Q: Near the target's C-terminus, a phenylalanine sits amid a run of acidic residues. What suits a site so mixed in character? The target is a bifunctional nuclease family protein from Propionibacteriaceae, possibly a single domain.

Target: MIQLLFGDVRVTDHAVSPVLVLKELDGERQLAIWISAAAGAAILSALEPESVDYPSTHDLLVEALASQGALIERLNITSAADGIFHAELSINGMTVTCRASDGVALALRCGAPMFVADEVMADAGVTQAQLAAGDEWPESTADEVEQFRAFLANVNADDFDERS

Starting minibinder, 70 residues: SRFRERIVEFILEGLRGLLRRGDEESLELARVTVEVLRRIAEKNSAFREYWEAAEREFREAAAAYEARRQ

Backbone model:
């Protein structure tokens, strides 16, 4: 297992969806994971104090776990195929499967360490130079337009009121 | 608000991705996207430039699509 740090959620002009970037702790490699705009917002809300006005199911889940004395111990990205990254959370010694984006959103809220299987990093890892060149960006899925539609449906202009 | 700004950036760049795809379904959703940005700009003038850019880019893409259909 290789430890990862959060890098960024970046917009691109290659596809509709943003990209989650996770960086190798002791190396030059990164994972670039296509995620929905909604998933990107959930991840960024873990990092920004102003996000308290933004609804997040991830915040509720963390609170629910805490109320039962449960601790998210770590996130593991365990496999990748066809641009889809599979992950699992370790919670009080139990394993719960999740999407990588949900796992990252929760791990950031809890301060839990994040990891990737060596074979996933070997197969899907890119350097920053490769990421900047654009040739190593993963292909987006066929349903990214519908994911963007769902994200837009949950955007409320009142949340942007300048008096807020 | 950095969070609100990042969300508006996602919306605008998502729009640009739809416009690059350029098919009828993507342009229909792009029209919806411009309307969302207009409503945000009405609530917060800091985002007016995002809406104006989106509207201009959408009009250009819609005109190009219609011309291609002729």
């Amino acid at each position: 297992m290789i430890q990862l740090l959060f890098g960024d959620v970046r917009v691109t002009d290659h596809a509709v969806s943003p990209v989650l970037v996770l960086k190798e702790l002791d190396g030059e490699r990164q994972l670039a994971i296509w995620i929905s705009a909604a998933a990107g917002a959930a991840i960024l809300s873990a990092l920004e104090p102003e996000s308290v006005d933004y609804p997040s199911t991830h915040d509720l889940l963390v609170e629910a776990l805490a109320s039962q004395g449960a601790l998210i111990e770590r996130l593991n990205i365990t496999s990748a195929a066809d641009g889809i990254f599979h992950a699992e959370l370790s919670i009080n010694g139990m394993t719960v499967t999740c999407r990588a984006s949900d796992g990252v959103a929760l791990a950031l809220r809890c301060g839990a360490p994040m990891f990737v299987a060596d074979e996933v990093m070997a197969d899907a890892g890119v350097t920053q130079a490769q990421l900047a060149a654009g040739d190593e960006w993963p292909e987006s899925t066929a349903d990214e337009v519908e994911q963007f539609r769902a994200f837009l449906a949950n955007v409320n202009a009142d949340d942007f009121d300048e008096r807020s | 608000s950095r969070f609100r700004e990042r969300i508006v950036e996602f919306i605008l760049e998502g729009l640009r991705g739809l416009l690059r795809r350029g098919d009828e379904e993507s342009l229909e959703l792009a029209r919806v996207t411009v309307e969302v940005l207009r409503r945000i700009a009405e609530k917060n003038s800091a985002f007016r430039e995002y809406w104006e850019a989106a509207e201009r880019e959408f009009r250009e893409a819609a005109a190009a699509y219609e011309a291609r259909r002729q």

A: That phenylalanine is F160. Every structure and binding outcome here is computed, not measured. Edited positions belong to the binder, and the residues they touch to the target. Each trial is compared with the parent sequence, the best design so far, which changes only when edits are carried forward.

Q: Trial 1 makes L29E and K43M in helix 2. L29 packs against F148, R149 and L152, while K43 pairs with D158. What happens?

A: The pair is predicted to be neutral. E29 forms a salt bridge with R149, and M43 lies against A157, D158 and D161, perhaps offsetting what is lost.

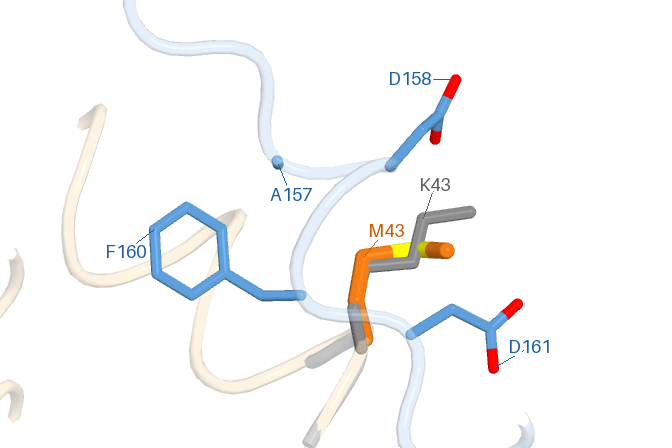
K43M beside target A157, D158 and D161, with the old side chain gray, the new orange and target residues blue. The close-ups each come from a single predicted structure, whose polar contacts are dashed; only those that persist from model to model count as bonds in the text.

Q: Trial 2 combines I11V, T33W and I40L. Helix 1's I11 touches F151, L152 and V155; T33 meets F148 and L152; I40 meets A157 and F160.

A: This ranks far lower, and no reliable binding pose emerges. Tryptophan may overcrowd the hydrophobic interface, but no edit is isolated.

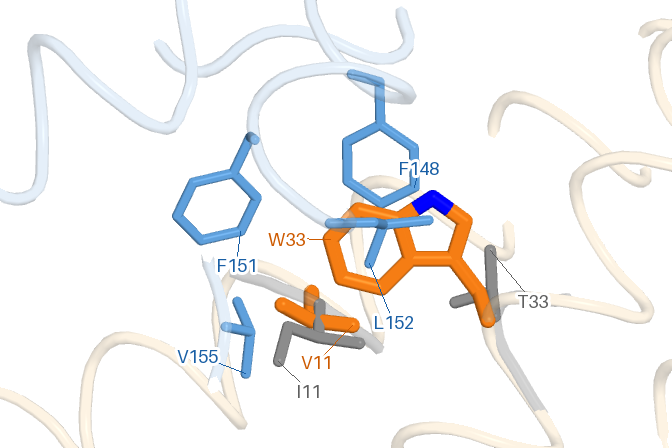
T33W and I11V, overlaid on the parent's pose, near target F148, F151, L152 and V155.

Q: Trial 3 has E13V, T33M and loop edit N44R. E13 touches V11, T33 is as before, and N44 hydrogen-bonds to F160's backbone.

A: Affinity is expected to fall sharply. V13 and M33 keep their partners and R44 adds D161's backbone. Binder L18 and L29 lose some hydrophobic packing, but the contacts hardly explain so large a drop.

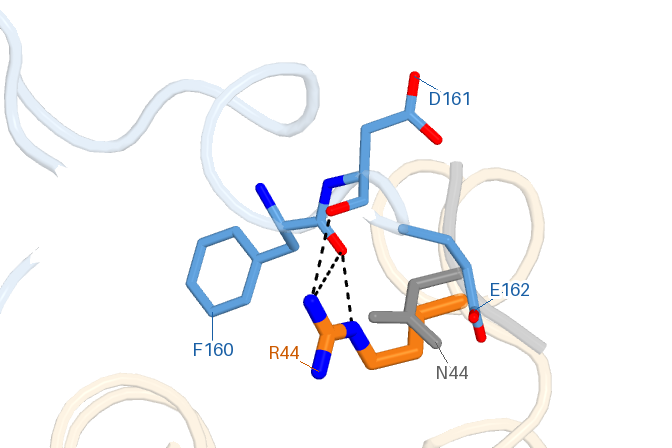
N44R near target F160, D161 and E162.

Q: Trial 4 brings R2N and F3Y to helix 1. R2 rests on E48, and F3 on L44, S45, E48, S51 and Y54.

A: The variant ranks higher, and both edits carry forward. N2 hydrogen-bonds to E48, as does Y3's backbone, while the ring stays on L44 and S45. Polar groups plausibly suit this serine- and glutamate-rich edge.

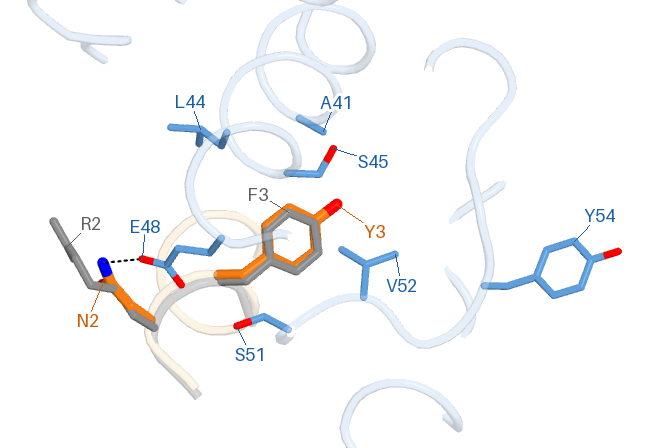
F3Y and R2N near target L44, S45, E48 and S51.

Q: What about trial 5, L29D with I40W? L29 covers V145, F148, R149 and L152, and I40 sits on A157 and F160.

A: It is predicted to be strongly deleterious. D29 has only a salt bridge to R149, while W40 packs on V155 and F160 and binder V8 loses F160. Since glutamate is tolerated at 29 in trial 1, tryptophan's bulk is suspect, though aspartate also favors helices less.

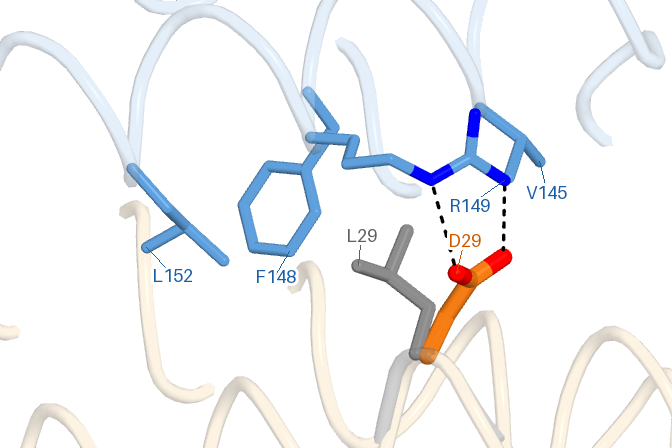
L29D facing target V145, F148, R149 and L152.

Q: Trial 6 tries Y3T, R39Y and I40G. Y3 lies along L44, S45, S51 and V52, R39 grazes A157, and I40 is as before.

A: A much weaker binder is expected. T3 hydrogen-bonds to E48 and Y39 reaches F160, but G40 scarcely meets that ring. Glycine probably removes useful packing and loosens helix 2.

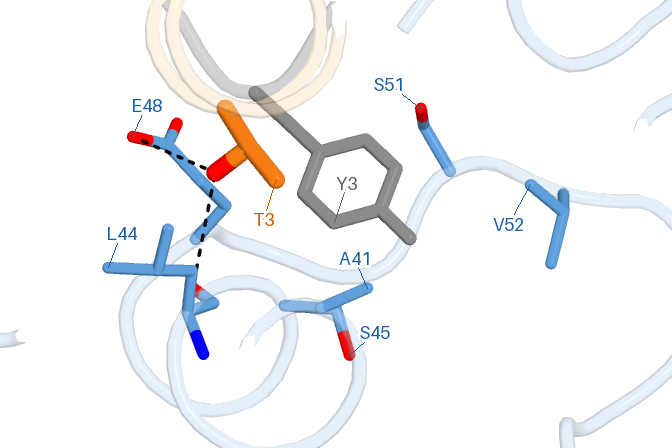
Y3T near target L44, S45 and E48.

Q: Trial 7 alters helix 1 with R4Q, I7L and E13G. R4 bonds to the backbone of F160 and D161, I7 touches A41 and F160, and E13 contacts V11 and D13.

A: These are expected to enhance affinity, and all enter the parent sequence. Q4 bonds to D159's backbone, L7 additionally reaches F151, and G13 makes little contact. Better hydrophobic packing, or removing an acid near the target's D13, could account for it.

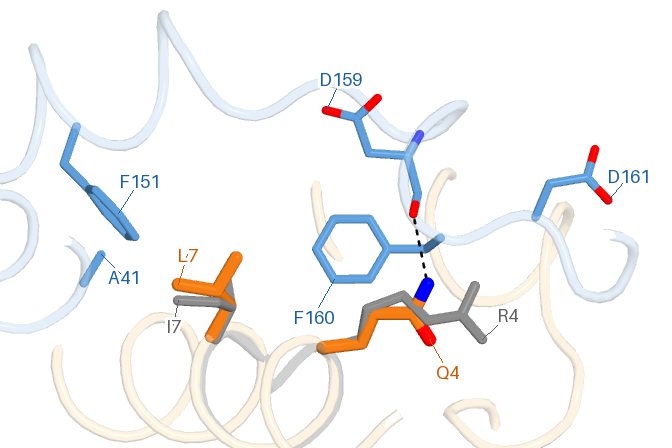
R4Q and I7L near target A41, F151, D159 and F160.

Q: Trial 8 pairs K43V with loop edit S45P. K43 forms a salt bridge with D158, and both residues hydrogen-bond to E162.

A: The ranking barely moves. V43 touches A157 and D161, and P45 has no lasting partner. The lost polar bonds seem dispensable, perhaps because water competes for them.

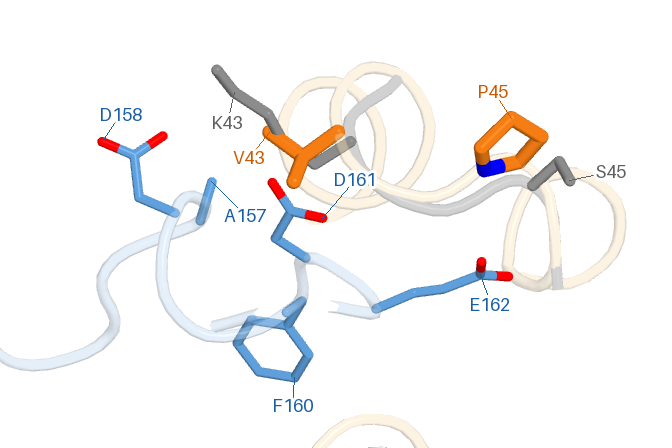
K43V and S45P near target A157, D158, D161 and E162.

Q: Trial 9 makes L18M, L29Y and N44R. L18, in helix 1, contacts V16, V145 and F148; L29 contacts R149 and L152; N44 bonds to F160's backbone.

A: The set is predicted to destabilize the complex greatly. M18 loses V16, Y29 leaves L152 and bonds to E146, and R44 only rests on E162. Hydrophobic packing seems disrupted, although N44R, shared with trial 3, may contribute.

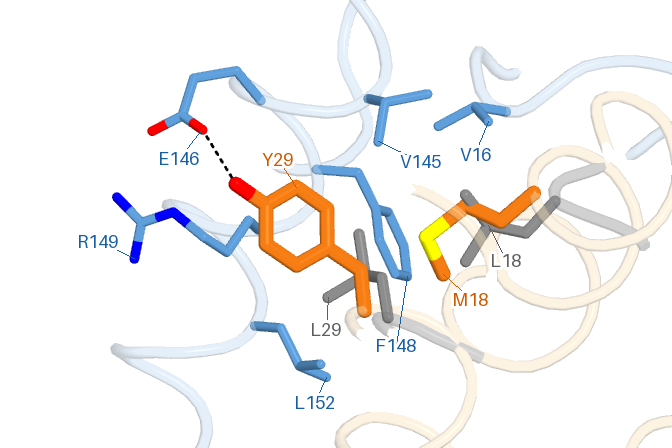
L29Y and L18M near target V16, V145, E146, F148 and L152.

Q: In trial 10, F10L accompanies R39Q. Helix 1's F10 spans V9, V11, A37, G40, A41, L44 and F151, while R39 only brushes A157.

A: A stronger binder is expected, and both edits carry forward. L10 settles against P18, G40, A41 and L44, and Q39 remains peripheral. Leucine may fit this surface more comfortably despite touching less, though its effect is not isolated.

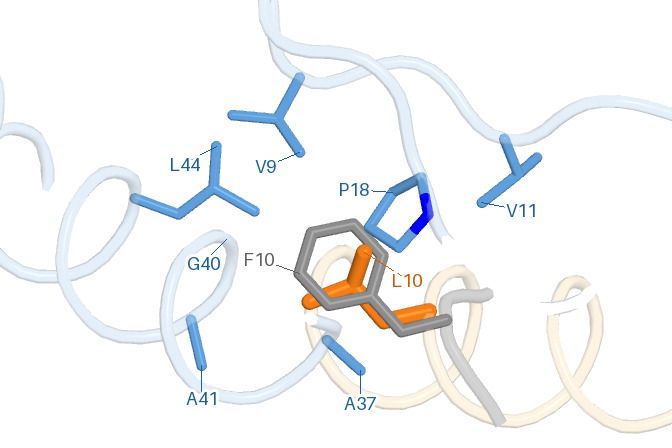
F10L near target P18, G40, A41 and L44.

Q: Trial 11 offers R20H and A46K. R20, in helix 1, leans on H14, and loop residue A46 has no regular partner.

A: The predicted effect is neutral. H20 keeps H14 and bonds to E139, while K46 stays clear. Both positions appear marginal.

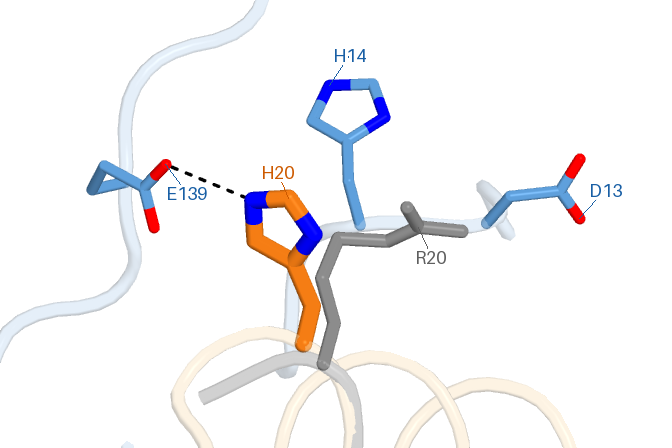
R20H near target H14 and E139.

Q: Trial 12 uses R20Y, E28D and K43V. R20 touches H14, helix 2's E28 has no steady partner, and K43 pairs with D158.

A: Expected affinity is essentially unchanged. Y20 retains H14, D28 remains free, and V43 meets F160. Again the salt bridge looks optional.

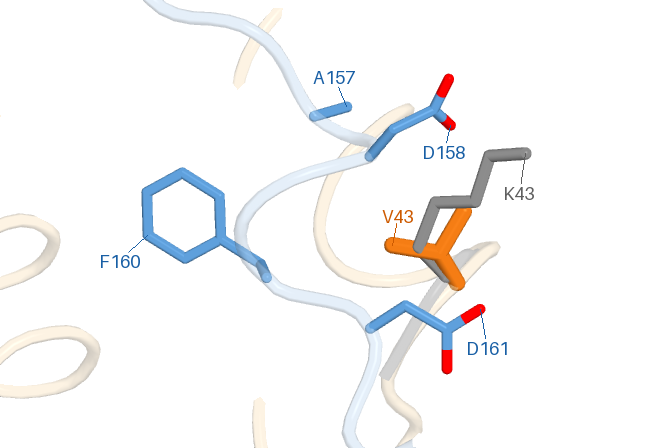
K43V near target A157, D158 and F160.

Q: Trial 13 introduces Y3R and Q4R. Y3 packs against L44, S45 and E50, and Q4 against F160 while bonding to D159's backbone.

A: It ranks about level. R3 forms a salt bridge with E50 but leaves L44, and R4 adds bonds to D161 and S164. The cost of shedding water may cancel these gains.

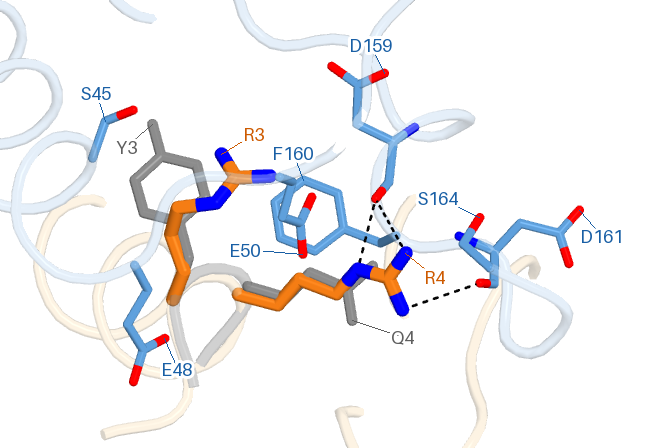
Y3R and Q4R near target E50, D159, F160 and D161.

Q: Trial 14 makes G14I and G17L in helix 1. G14 skims V16 and F148, and G17 skims A15 and V16.

A: These are expected to reduce affinity. I14 meets V11 and F148, and L17 covers D13 through V16, but binder L10 loses A41 and L44. The added bulk probably pushes the helix out of position.

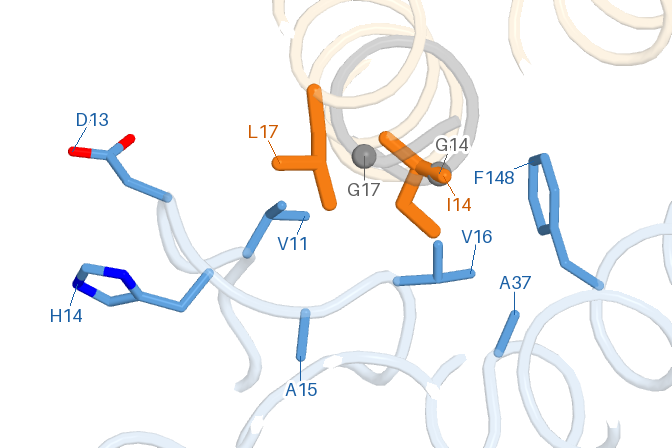
G17L and G14I near target V11, H14, V16 and F148.

Q: Trial 15 groups R20Y, K43V and S45P. R20 rests on H14, K43 pairs with D158, and S45 now just grazes E162.

A: They are predicted to be neutral together. Y20 keeps H14, V43 touches A157 and D161, and P45 is free, again suggesting tolerant margins.

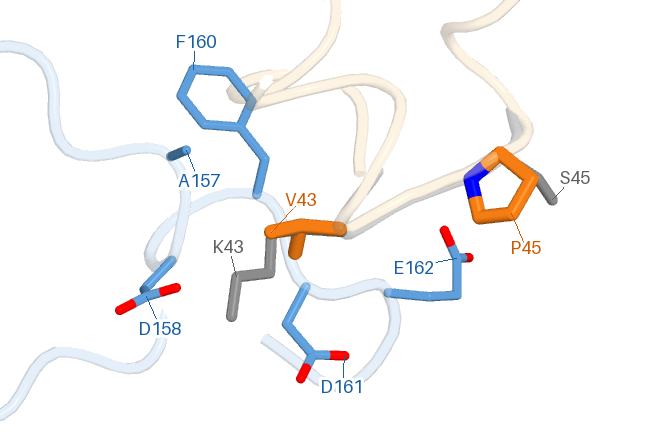
K43V and S45P near target A157, D158, D161 and E162.

Q: Trial 16 couples S1H with G14E. N-terminal S1 hydrogen-bonds to E50, and G14 lies close to V16 and F148.

A: The variant ranks much lower. H1 loses that bond, and E14 presses against V16, A37 and F148 while bonding to S17's backbone. Binder L10 again loses A41. Burying a charge in a tight hydrophobic space is a likely cause.

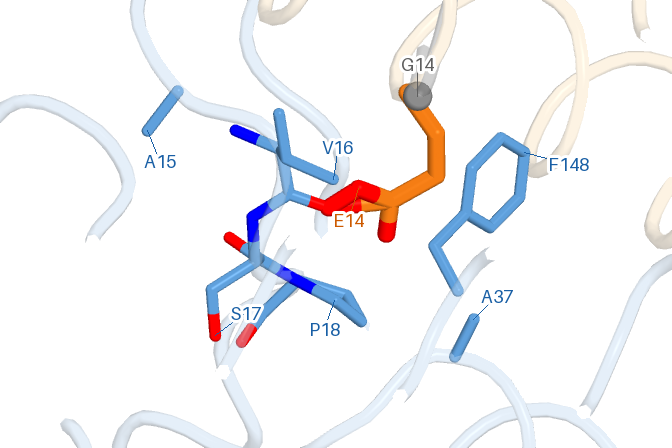
G14E near target V16, S17, A37 and F148.

Q: Which design is best overall?

A: The one from trial 10, carrying R2N, F3Y, R4Q, I7L, F10L, E13G and R39Q. It ranks far above the start, with a confidently predicted interface.

Final sequence: SNYQERLVELILGGLRGLLRRGDEESLELARVTVEVLRQIAEKNSAFREYWEAAEREFREAAAAYEARRQ

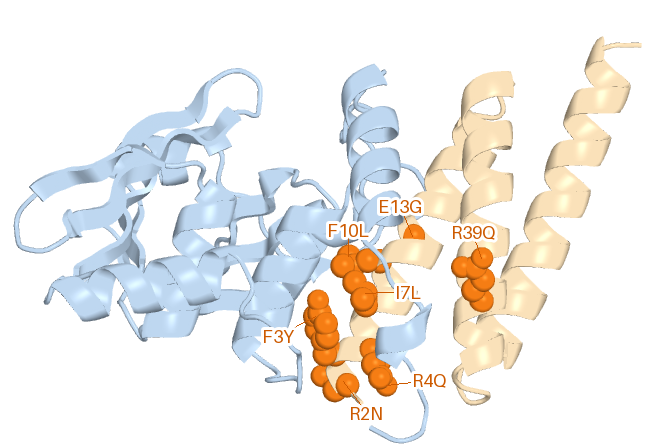
The final complex, target pale blue and binder pale orange, with changed side chains as orange spheres.

Q: What does this target want from a binder?

A: The predictions favor a closely fitted hydrophobic core. Binder L7, V8, I40 and F47 surround the target's F160, and L10 sits against G40, A41 and L44. Binder I11, L18, L29, T33 and V36 cover the target's face from V145 to V155, mostly with medium-sized aliphatic side chains.

At the acidic edges, uncharged hydrogen-bonding residues suit binder positions 2, 3, 4 and 44, and extra salt bridges bring no predicted gain. Positions 20, 28, 43, 45 and 46 appear tolerant.

The predictions disfavor bulk or charge replacing the binder's G14 and G17, large side chains at 33, tryptophan or glycine at 40, and arginine at 44. These edits all come in combinations, so each individual preference remains an inference.